Biochemist: The target is ribosomal RNA large subunit methyltransferase H from Entomoplasmatales. Its site is a largely hydrophobic patch of helices and loops with a polar rim, and the binder is a 75-residue minibinder.

Target: MNINIICFGKIDSKNALHLAKDYQDKIVHYTKLNIVELQEEINSDLKSAMVKNEKKITDKLANFKNSTIILADINGAQITSEQLAKMIENNKDFQGGNLTFVIGPSDGFSPEFKNKYQNKISFGQITLPHQLFRIILLEQIFRSFKIINNEKYHK

Starting binder: MEEESEDDEEAAEEILEEAKERFEETEDPEEAIQAFMDYARKVNEEIKDPETKKRAQERIWELVVAIWYEFVRRQ

Computed backbone of the complex, before any changes:
């Protein structure tokens, strides 16, 4: 199975970097994991920045043939850990075993971009720092494999 | 607006202190994440000055990362 994560920027805190790496190291026991860190375009023209960042995502997605694309969007479906585990298991067993999660840039996704992708998830109805969202996603992916394999995951 | 900004700084410090106490009481990463979401929402709702709000969110972020890392290290 292959899981890809497309996100913007680098993790810039030592503790946050170690936390992310610890979950990545746990996840790779269950699946191939590829994390793509795009450089975020930031400028005073919001529309121009969104277009440029969305192009970077689209160009990278062209490299991921036959991947199921899931956007991380505040207006996406709020899912439980059990629901995410079912999505991963269903992809592994029936959809070719290739999932790509896209974490949006700081300004989010344009309506046009969101309309291209039917699968959207969120882990809450507040805007999270995108670095925190990445770490939450990593933890949830690891938890999903513990659920899929009926393994205990102590909190 | 300088009075609101000073009130916002004071409110942000109170939220941060409350958050520190809540994080120290959490027993797992899921509780820490929920606490972060609660206090991030509280900052968003109660702090009006954008710069003060941004700084408060960053401080809560650093707290949750530190506590969460401790949980992972103990695994």
């Amino acid at each position: 199975m292959n899981i890809n994560i497309i996100c913007f920027g680098k993790i810039d805190s030592k503790n946050a970097l170690h936390l992310a790496k610890d979950y990545q190291d746990k996840i790779v026991h269950y699946t191939k994991l590829n994390i793509v860190e795009l450089q975020e375009e930031i400028n005073s023209d919001l529309k121009s920045a969104m277009v440029k960042n969305e192009k970077k995502i689209t160009d990278k997605l062209a490299n991921f043939k036959n991947s199921t694309i899931i956007l991380a969007d505040i207006n996406g479906a709020q899912i439980t850990s059990e629901q995410l585990a079912k999505m991963i298991e269903n992809n592994k067993d029936f959809q070719g075993g290739n999932l790509t999660f896209v974490i949006g840039p700081s300004d989010g996704f344009s309506p046009e971009f969101k309309n291209k992708y039917q699968n959207k998830i969120s882990f809450g109805q507040i805007t999270l720092p995108h670095q925190l969202f990445r770490i939450i996603l990593l933890e949830q992916i690891f938890r999903s494999f513990k659920i899929i394999n009926n393994e205990k995951y102590h909190k | 607006m300088e009075e609101e900004s000073e009130d916002d700084e004071e409110a942000a410090e109170e939220i941060l202190e409350e958050a520190k106490e809540r994080f120290e009481e959490t027993e797992d990463p899921e509780e820490a994440i929920q606490a972060f979401m609660d206090y991030a929402r509280k900052v968003n709702e109660e702090i009006k000055d954008p710069e003060t709000k941004k700084r408060a969110q960053e401080r809560i972020w650093e707290l949750v990362v530190a506590i969460w890392y401790e949980f992972v290290r103990r695994q």

Structural biologist: All the structures and binding changes here come from computation, not measurement. The binder starts with helices 2 and 3 against the site. Each step mutates the best design so far, the incumbent.

Biochemist: Would E30S+I33N+F36Q+M37R change how it binds?

Structural biologist: Yes, predicted binding is weaker. The original residues make a salt bridge to target R143 and cover target I126, L128, L132 and I136. The variant cannot be placed reliably, but polar replacements probably suit that greasy surface poorly.

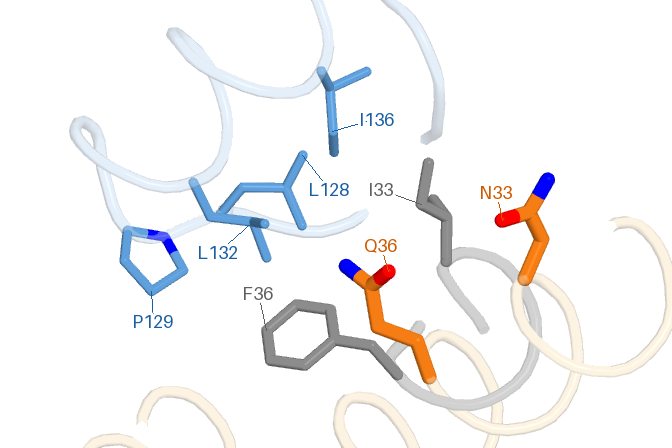
F36Q and I33N overlaid on the earlier pose, with old side chains gray, new ones orange, and target L128, P129, L132 and I136 blue. These views use one predicted model apiece and draw its polar contacts as dashes; only those that persist from model to model count as bonds in the text.

Biochemist: Could F36L give a tighter hold?

Structural biologist: No, the modelled hold stays similar, so F36 remains. It rests on target L128 and L132. Leucine may supply enough hydrophobic bulk, though its placement is uncertain.

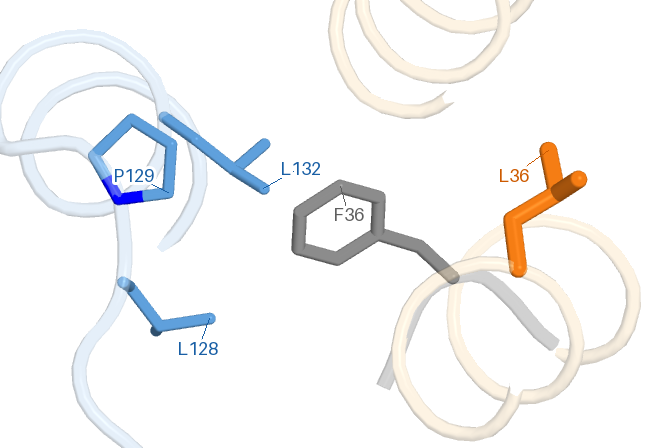
F36L overlaid on the earlier pose, beside target L128, P129 and L132.

Biochemist: Can the W68R variant out-bind the incumbent?

Structural biologist: No, it is predicted to fall short. Binder W68, on helix 3, nestles among target L19, Y23, I135, I136 and E139 and hydrogen-bonds to Y23. Arginine's position is unresolved, but burying charge there is probably costly.

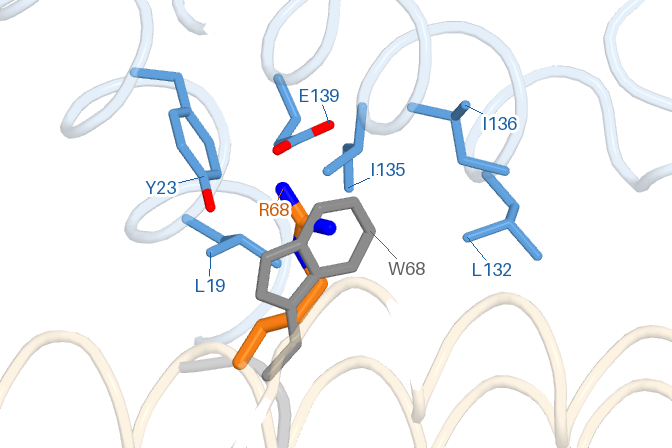
W68R overlaid on the earlier pose, among target L19, Y23, I135 and E139.

Biochemist: Might W68V bind more poorly?

Structural biologist: Yes, poorer binding is expected. No dependable structure emerges, but valine, although hydrophobic, is probably too short to span target L19 and I135 as the ring does.

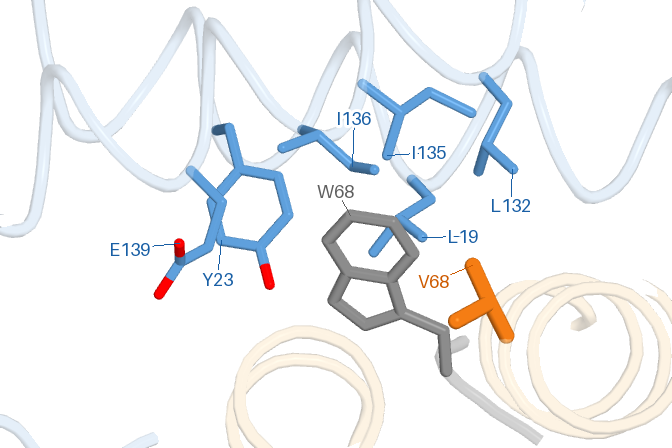
W68V with target L19, Y23, I135 and I136.

Biochemist: Is binding preserved with A66I?

Structural biologist: Yes, it is essentially preserved in the prediction, and A66 stays. Either side chain only grazes target N15, so the extra bulk apparently buries little. Binder R41 loses its contact with target I126 at no evident cost.

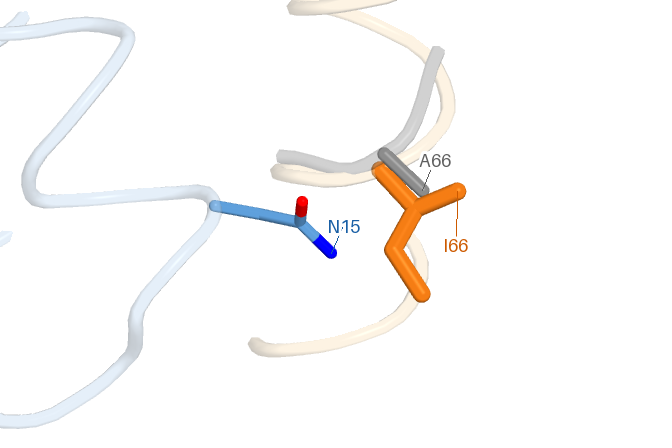
A66I beside target N15.

Biochemist: How does V64H affect affinity?

Structural biologist: Computed affinity decreases. Binder V64 lightly brushes target L132. A larger, more polar histidine may fit badly beside that leucine, though there is no trustworthy pose to confirm it.

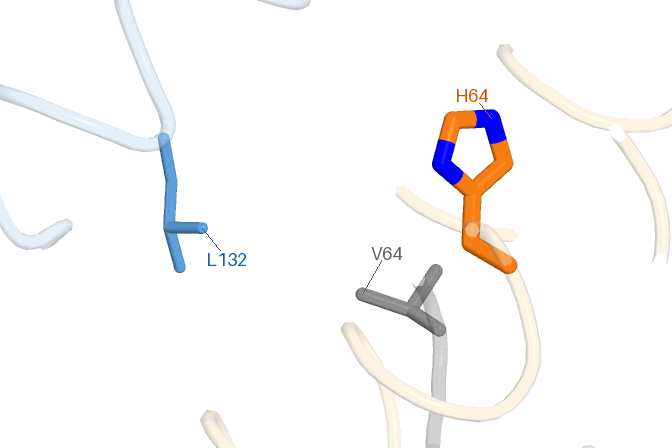
V64H beside target L132.

Biochemist: Would I33L+E62T+Y69E+V72K bind any differently from the incumbent?

Structural biologist: Yes, more weakly, by prediction. Binder I33 meets target I136, Y69 meets target H18, and V72 meets target L19, D22 and Y23, while E62 has no steady partner. Charges at two packing positions may hurt, but the new contacts are unknown and no mutation is isolated.

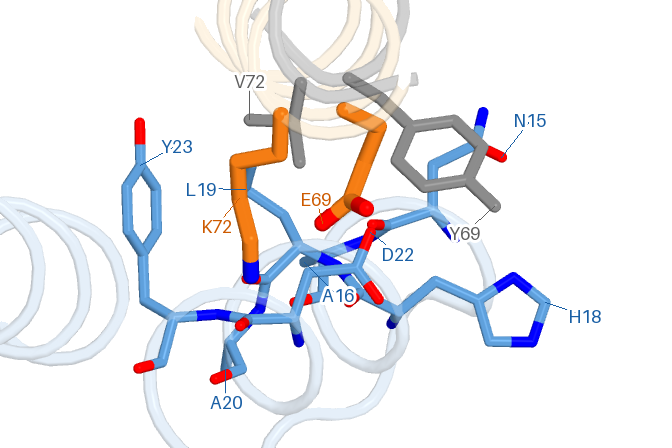
V72K and Y69E overlaid on the earlier pose, near target H18, L19, D22 and Y23.

Biochemist: Could P29Y+F36I+V65I+W68N tighten the hold?

Structural biologist: No, the modelled hold is looser, with no clear pose. Binder P29 only skims target Y23, but F36, V65 and W68 all pack, V65 against target N15 and A16. Losing the ring at 68 is a plausible contributor, given the single mutations there.

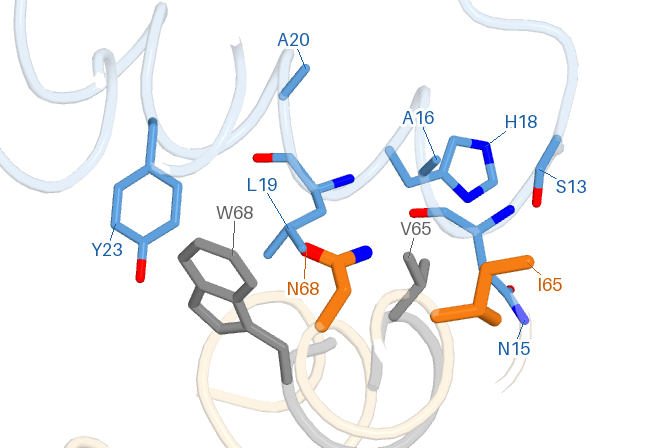
W68N and V65I overlaid on the earlier pose, near target N15, A16, L19 and Y23.

Biochemist: Can D28G+E30D+F36E+V72P out-bind the incumbent?

Structural biologist: No, it is expected to fall short. Its geometry is uncertain, but F36E would put an acid against target L128 and L132, and V72P could distort helix 3. The mutations at 28 and 30, near target K155 and R143, may also matter.

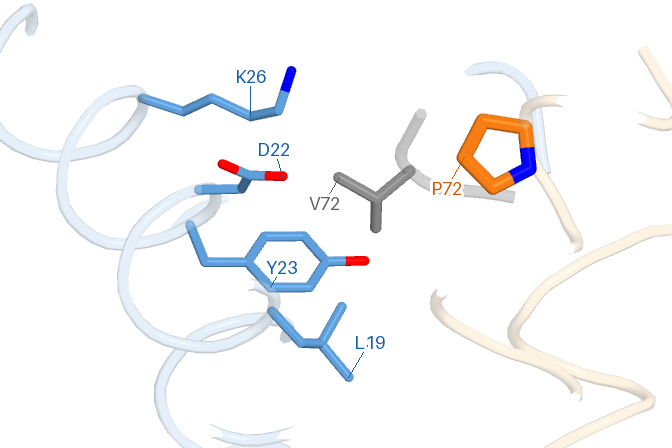
V72P overlaid on the earlier pose, near target L19, D22, Y23 and K26.

Biochemist: Might D28N+W68G+Y69S+V72R bind more poorly?

Structural biologist: Yes, poorer binding is predicted. Helix 3 gives up side chains that cover target H18, L19, Y23 and I135. Lost packing is a likely cause, though the variant has no reliable pose.

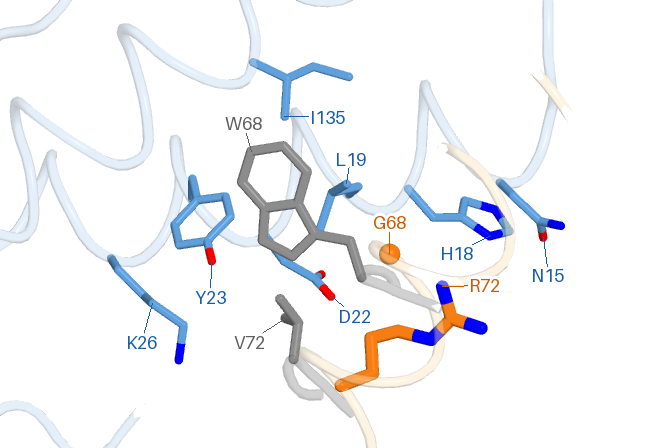
W68G and V72R overlaid on the earlier pose, near target L19, D22, Y23 and I135.

Biochemist: Is binding preserved with W61F?

Structural biologist: Preserved and greatly improved, by prediction, making this the new incumbent. On helix 3, tryptophan touches target A16, Q131, L132 and I135; phenylalanine gives up I135 and adds S13 and P129. Binder E62 also gains a hydrogen bond to target S13, and binder V65 reaches target L19. The smaller ring may let the helix seat better.

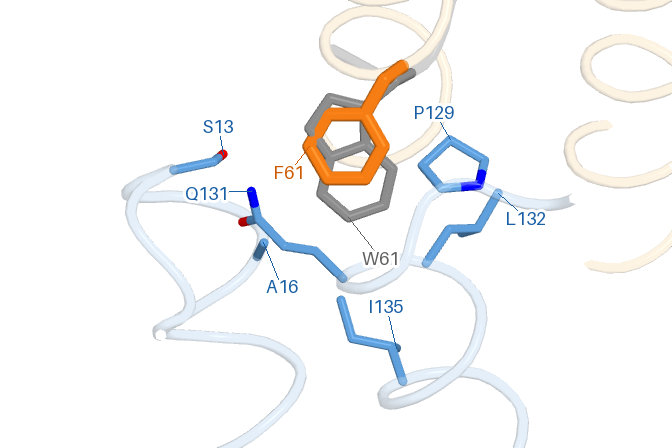
W61F among target S13, A16, P129, Q131, L132 and I135.

Biochemist: What does M37K do to affinity?

Structural biologist: Predicted affinity increases, and the mutation is kept. In the incumbent, this helix 2 methionine only grazes target G124, I126 and L128. Lysine lies along I126 and L128 and hydrogen-bonds to the backbone of target F123. Its hydrocarbon stem and polar tip seem suited to the patch's edge.

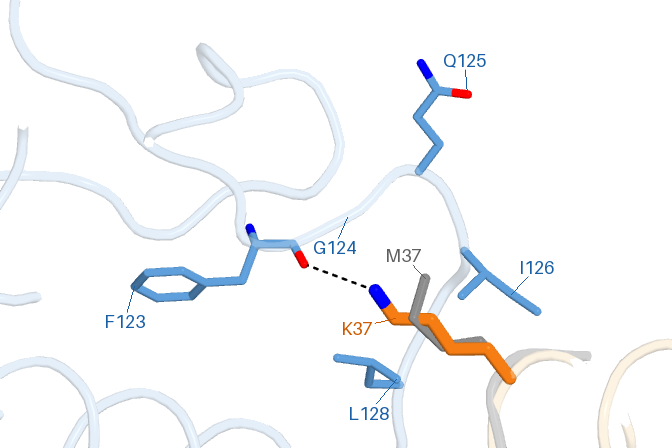
M37K with target F123, G124, I126 and L128.

Biochemist: Would P29I make any difference?

Structural biologist: No, essentially none to computed binding, so P29 stays. Proline brushes target K155 and isoleucine brushes target Y23; neither appears to bury much surface.

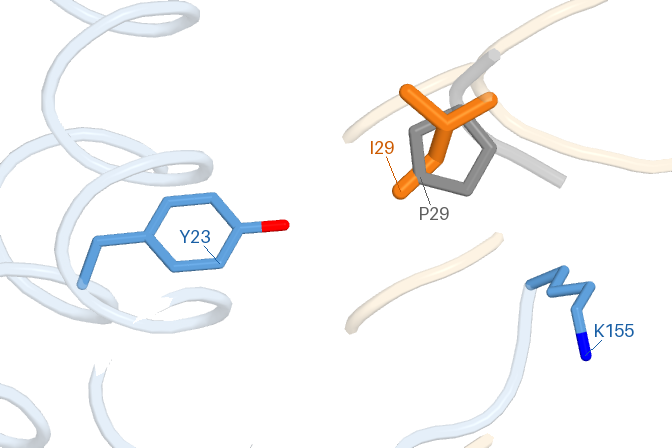
P29I with target Y23 and K155.

Biochemist: Could D28E+A66E+W68F+Y69G give a tighter hold?

Structural biologist: Yes, a tighter hold is predicted, and all four carry forward. In the binder's loop, the longer E28 forms a salt bridge with target K155, which aspartate hardly reaches. F68 keeps target L19, Y23, I135 and E139 but loses L132, I136 and the Y23 hydrogen bond. G69 gives up packing against target H18 and L19, and E66 has no steady partner.

Elsewhere, binder P29 gains target E139 and binder E62 hydrogen-bonds to target N15, while binder F61 trades target S13 and P129 for A16. This step alone cannot apportion the credit.

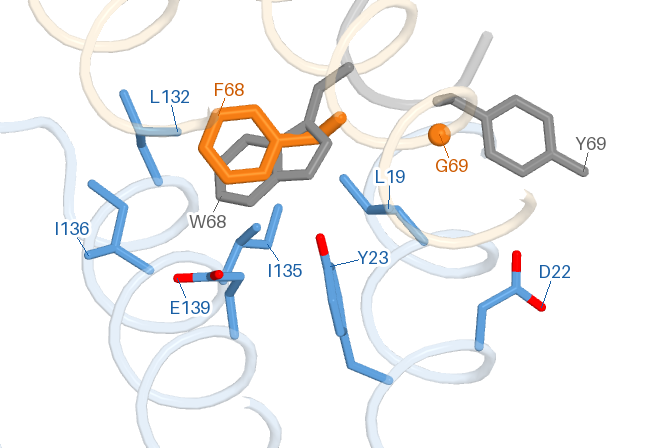
W68F and Y69G near target L19, Y23, I135 and E139.

Biochemist: Can the reversal F68W out-bind this incumbent?

Structural biologist: No, it falls short in the prediction. Tryptophan recovers target L132, I136 and the Y23 hydrogen bond, yet binder P29, E62 and V65 lose their respective contacts with target E139, N15 and L19. Phenylalanine is therefore favored in this background, perhaps because the larger ring displaces its neighbors.

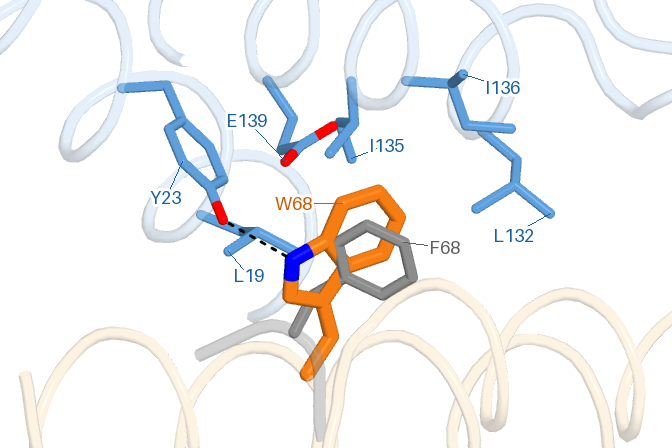
F68W among target L19, Y23, L132, I136 and E139.

Biochemist: Might E27W+F68W+R74D+Q75F bind more poorly?

Structural biologist: Yes, far poorer binding is expected. W27 loses glutamate's salt bridge to target K155, and D74 loses arginine's hydrogen bond to that residue's backbone. Binder Q75 hydrogen-bonds to target K26 and H154 and packs against F142 and Y153, whereas F75 scarcely reaches the target. Releasing the target's C-terminal tail probably compounds the cost of F68W.

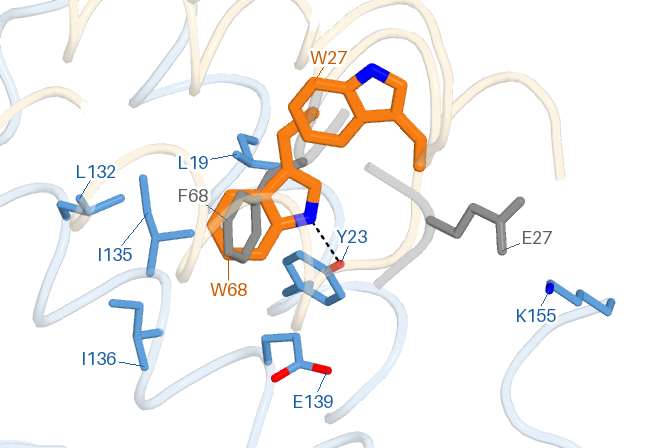
F68W and E27W with target L19, Y23, E139 and K155.

Biochemist: Is binding preserved with P29A+E30D+F61M+E62A?

Structural biologist: No, predicted binding is reduced. A29 still meets target E139, and D30 still pairs with target R143. However, M61 loses target A16, and A62 cannot make glutamate's hydrogen bonds to target S13 and N15. That suggests the helix 3 pair is responsible, without separating the two.

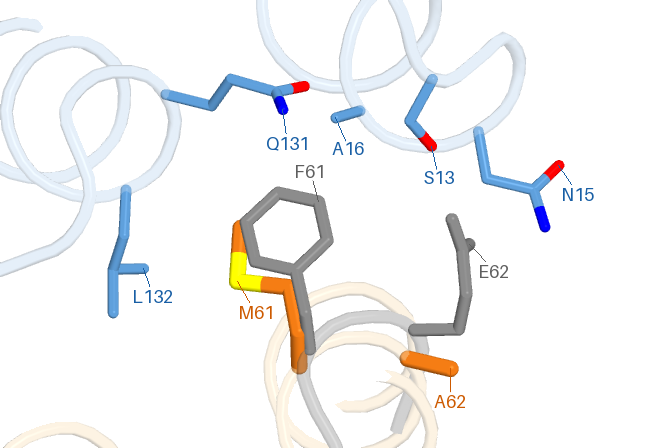
F61M and E62A near target S13, N15, A16, Q131 and L132.

Biochemist: Which design is best overall?

Structural biologist: The one carrying D28E+M37K+W61F+A66E+W68F+Y69G. It is predicted to bind far better than the start, with a confidently modelled interface.

Final binder: MEEESEDDEEAAEEILEEAKERFEETEEPEEAIQAFKDYARKVNEEIKDPETKKRAQERIFELVVEIFGEFVRRQ

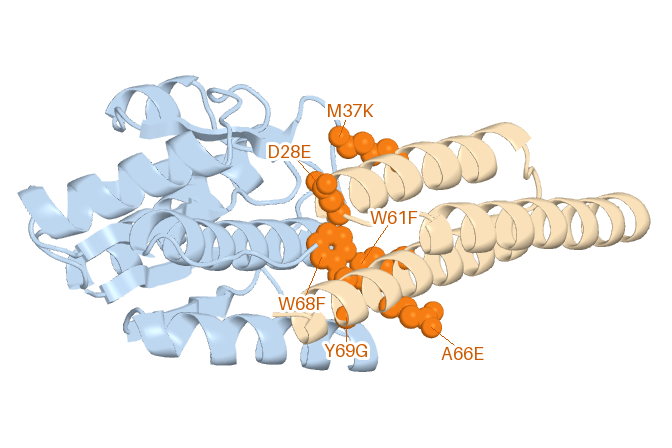
The whole final complex, with the target pale blue, the binder pale orange, and side chains that differ from the start as orange spheres.

Biochemist: So what does this target want from a binder?

Structural biologist: The predictions favor a hydrophobic center with rings of moderate size. Phenylalanine beats tryptophan at binder positions 61 and 68 in the backgrounds compared, even where tryptophan touches more of the target. Binder I33, F36, V64, V65 and V72 complete the nonpolar face, with leucine tolerated at 36.

At the rim, they favor lysine at binder 37 along target I126 and L128, although its backbone hydrogen bond comes and goes between models. The best design also offers acids at 27, 28 and 30 to target K155 and R143, glutamate at 62 to target S13 and N15, and R74 and Q75 to the target's tail; support for these comes only from combined mutations.

Isoleucine at binder 29 or 66 brings no predicted gain. The predictions argue against small or charged residues at 68 and histidine at 64 and, less directly, against making the nonpolar face polar or stripping the rim of its salt bridges and hydrogen bonds.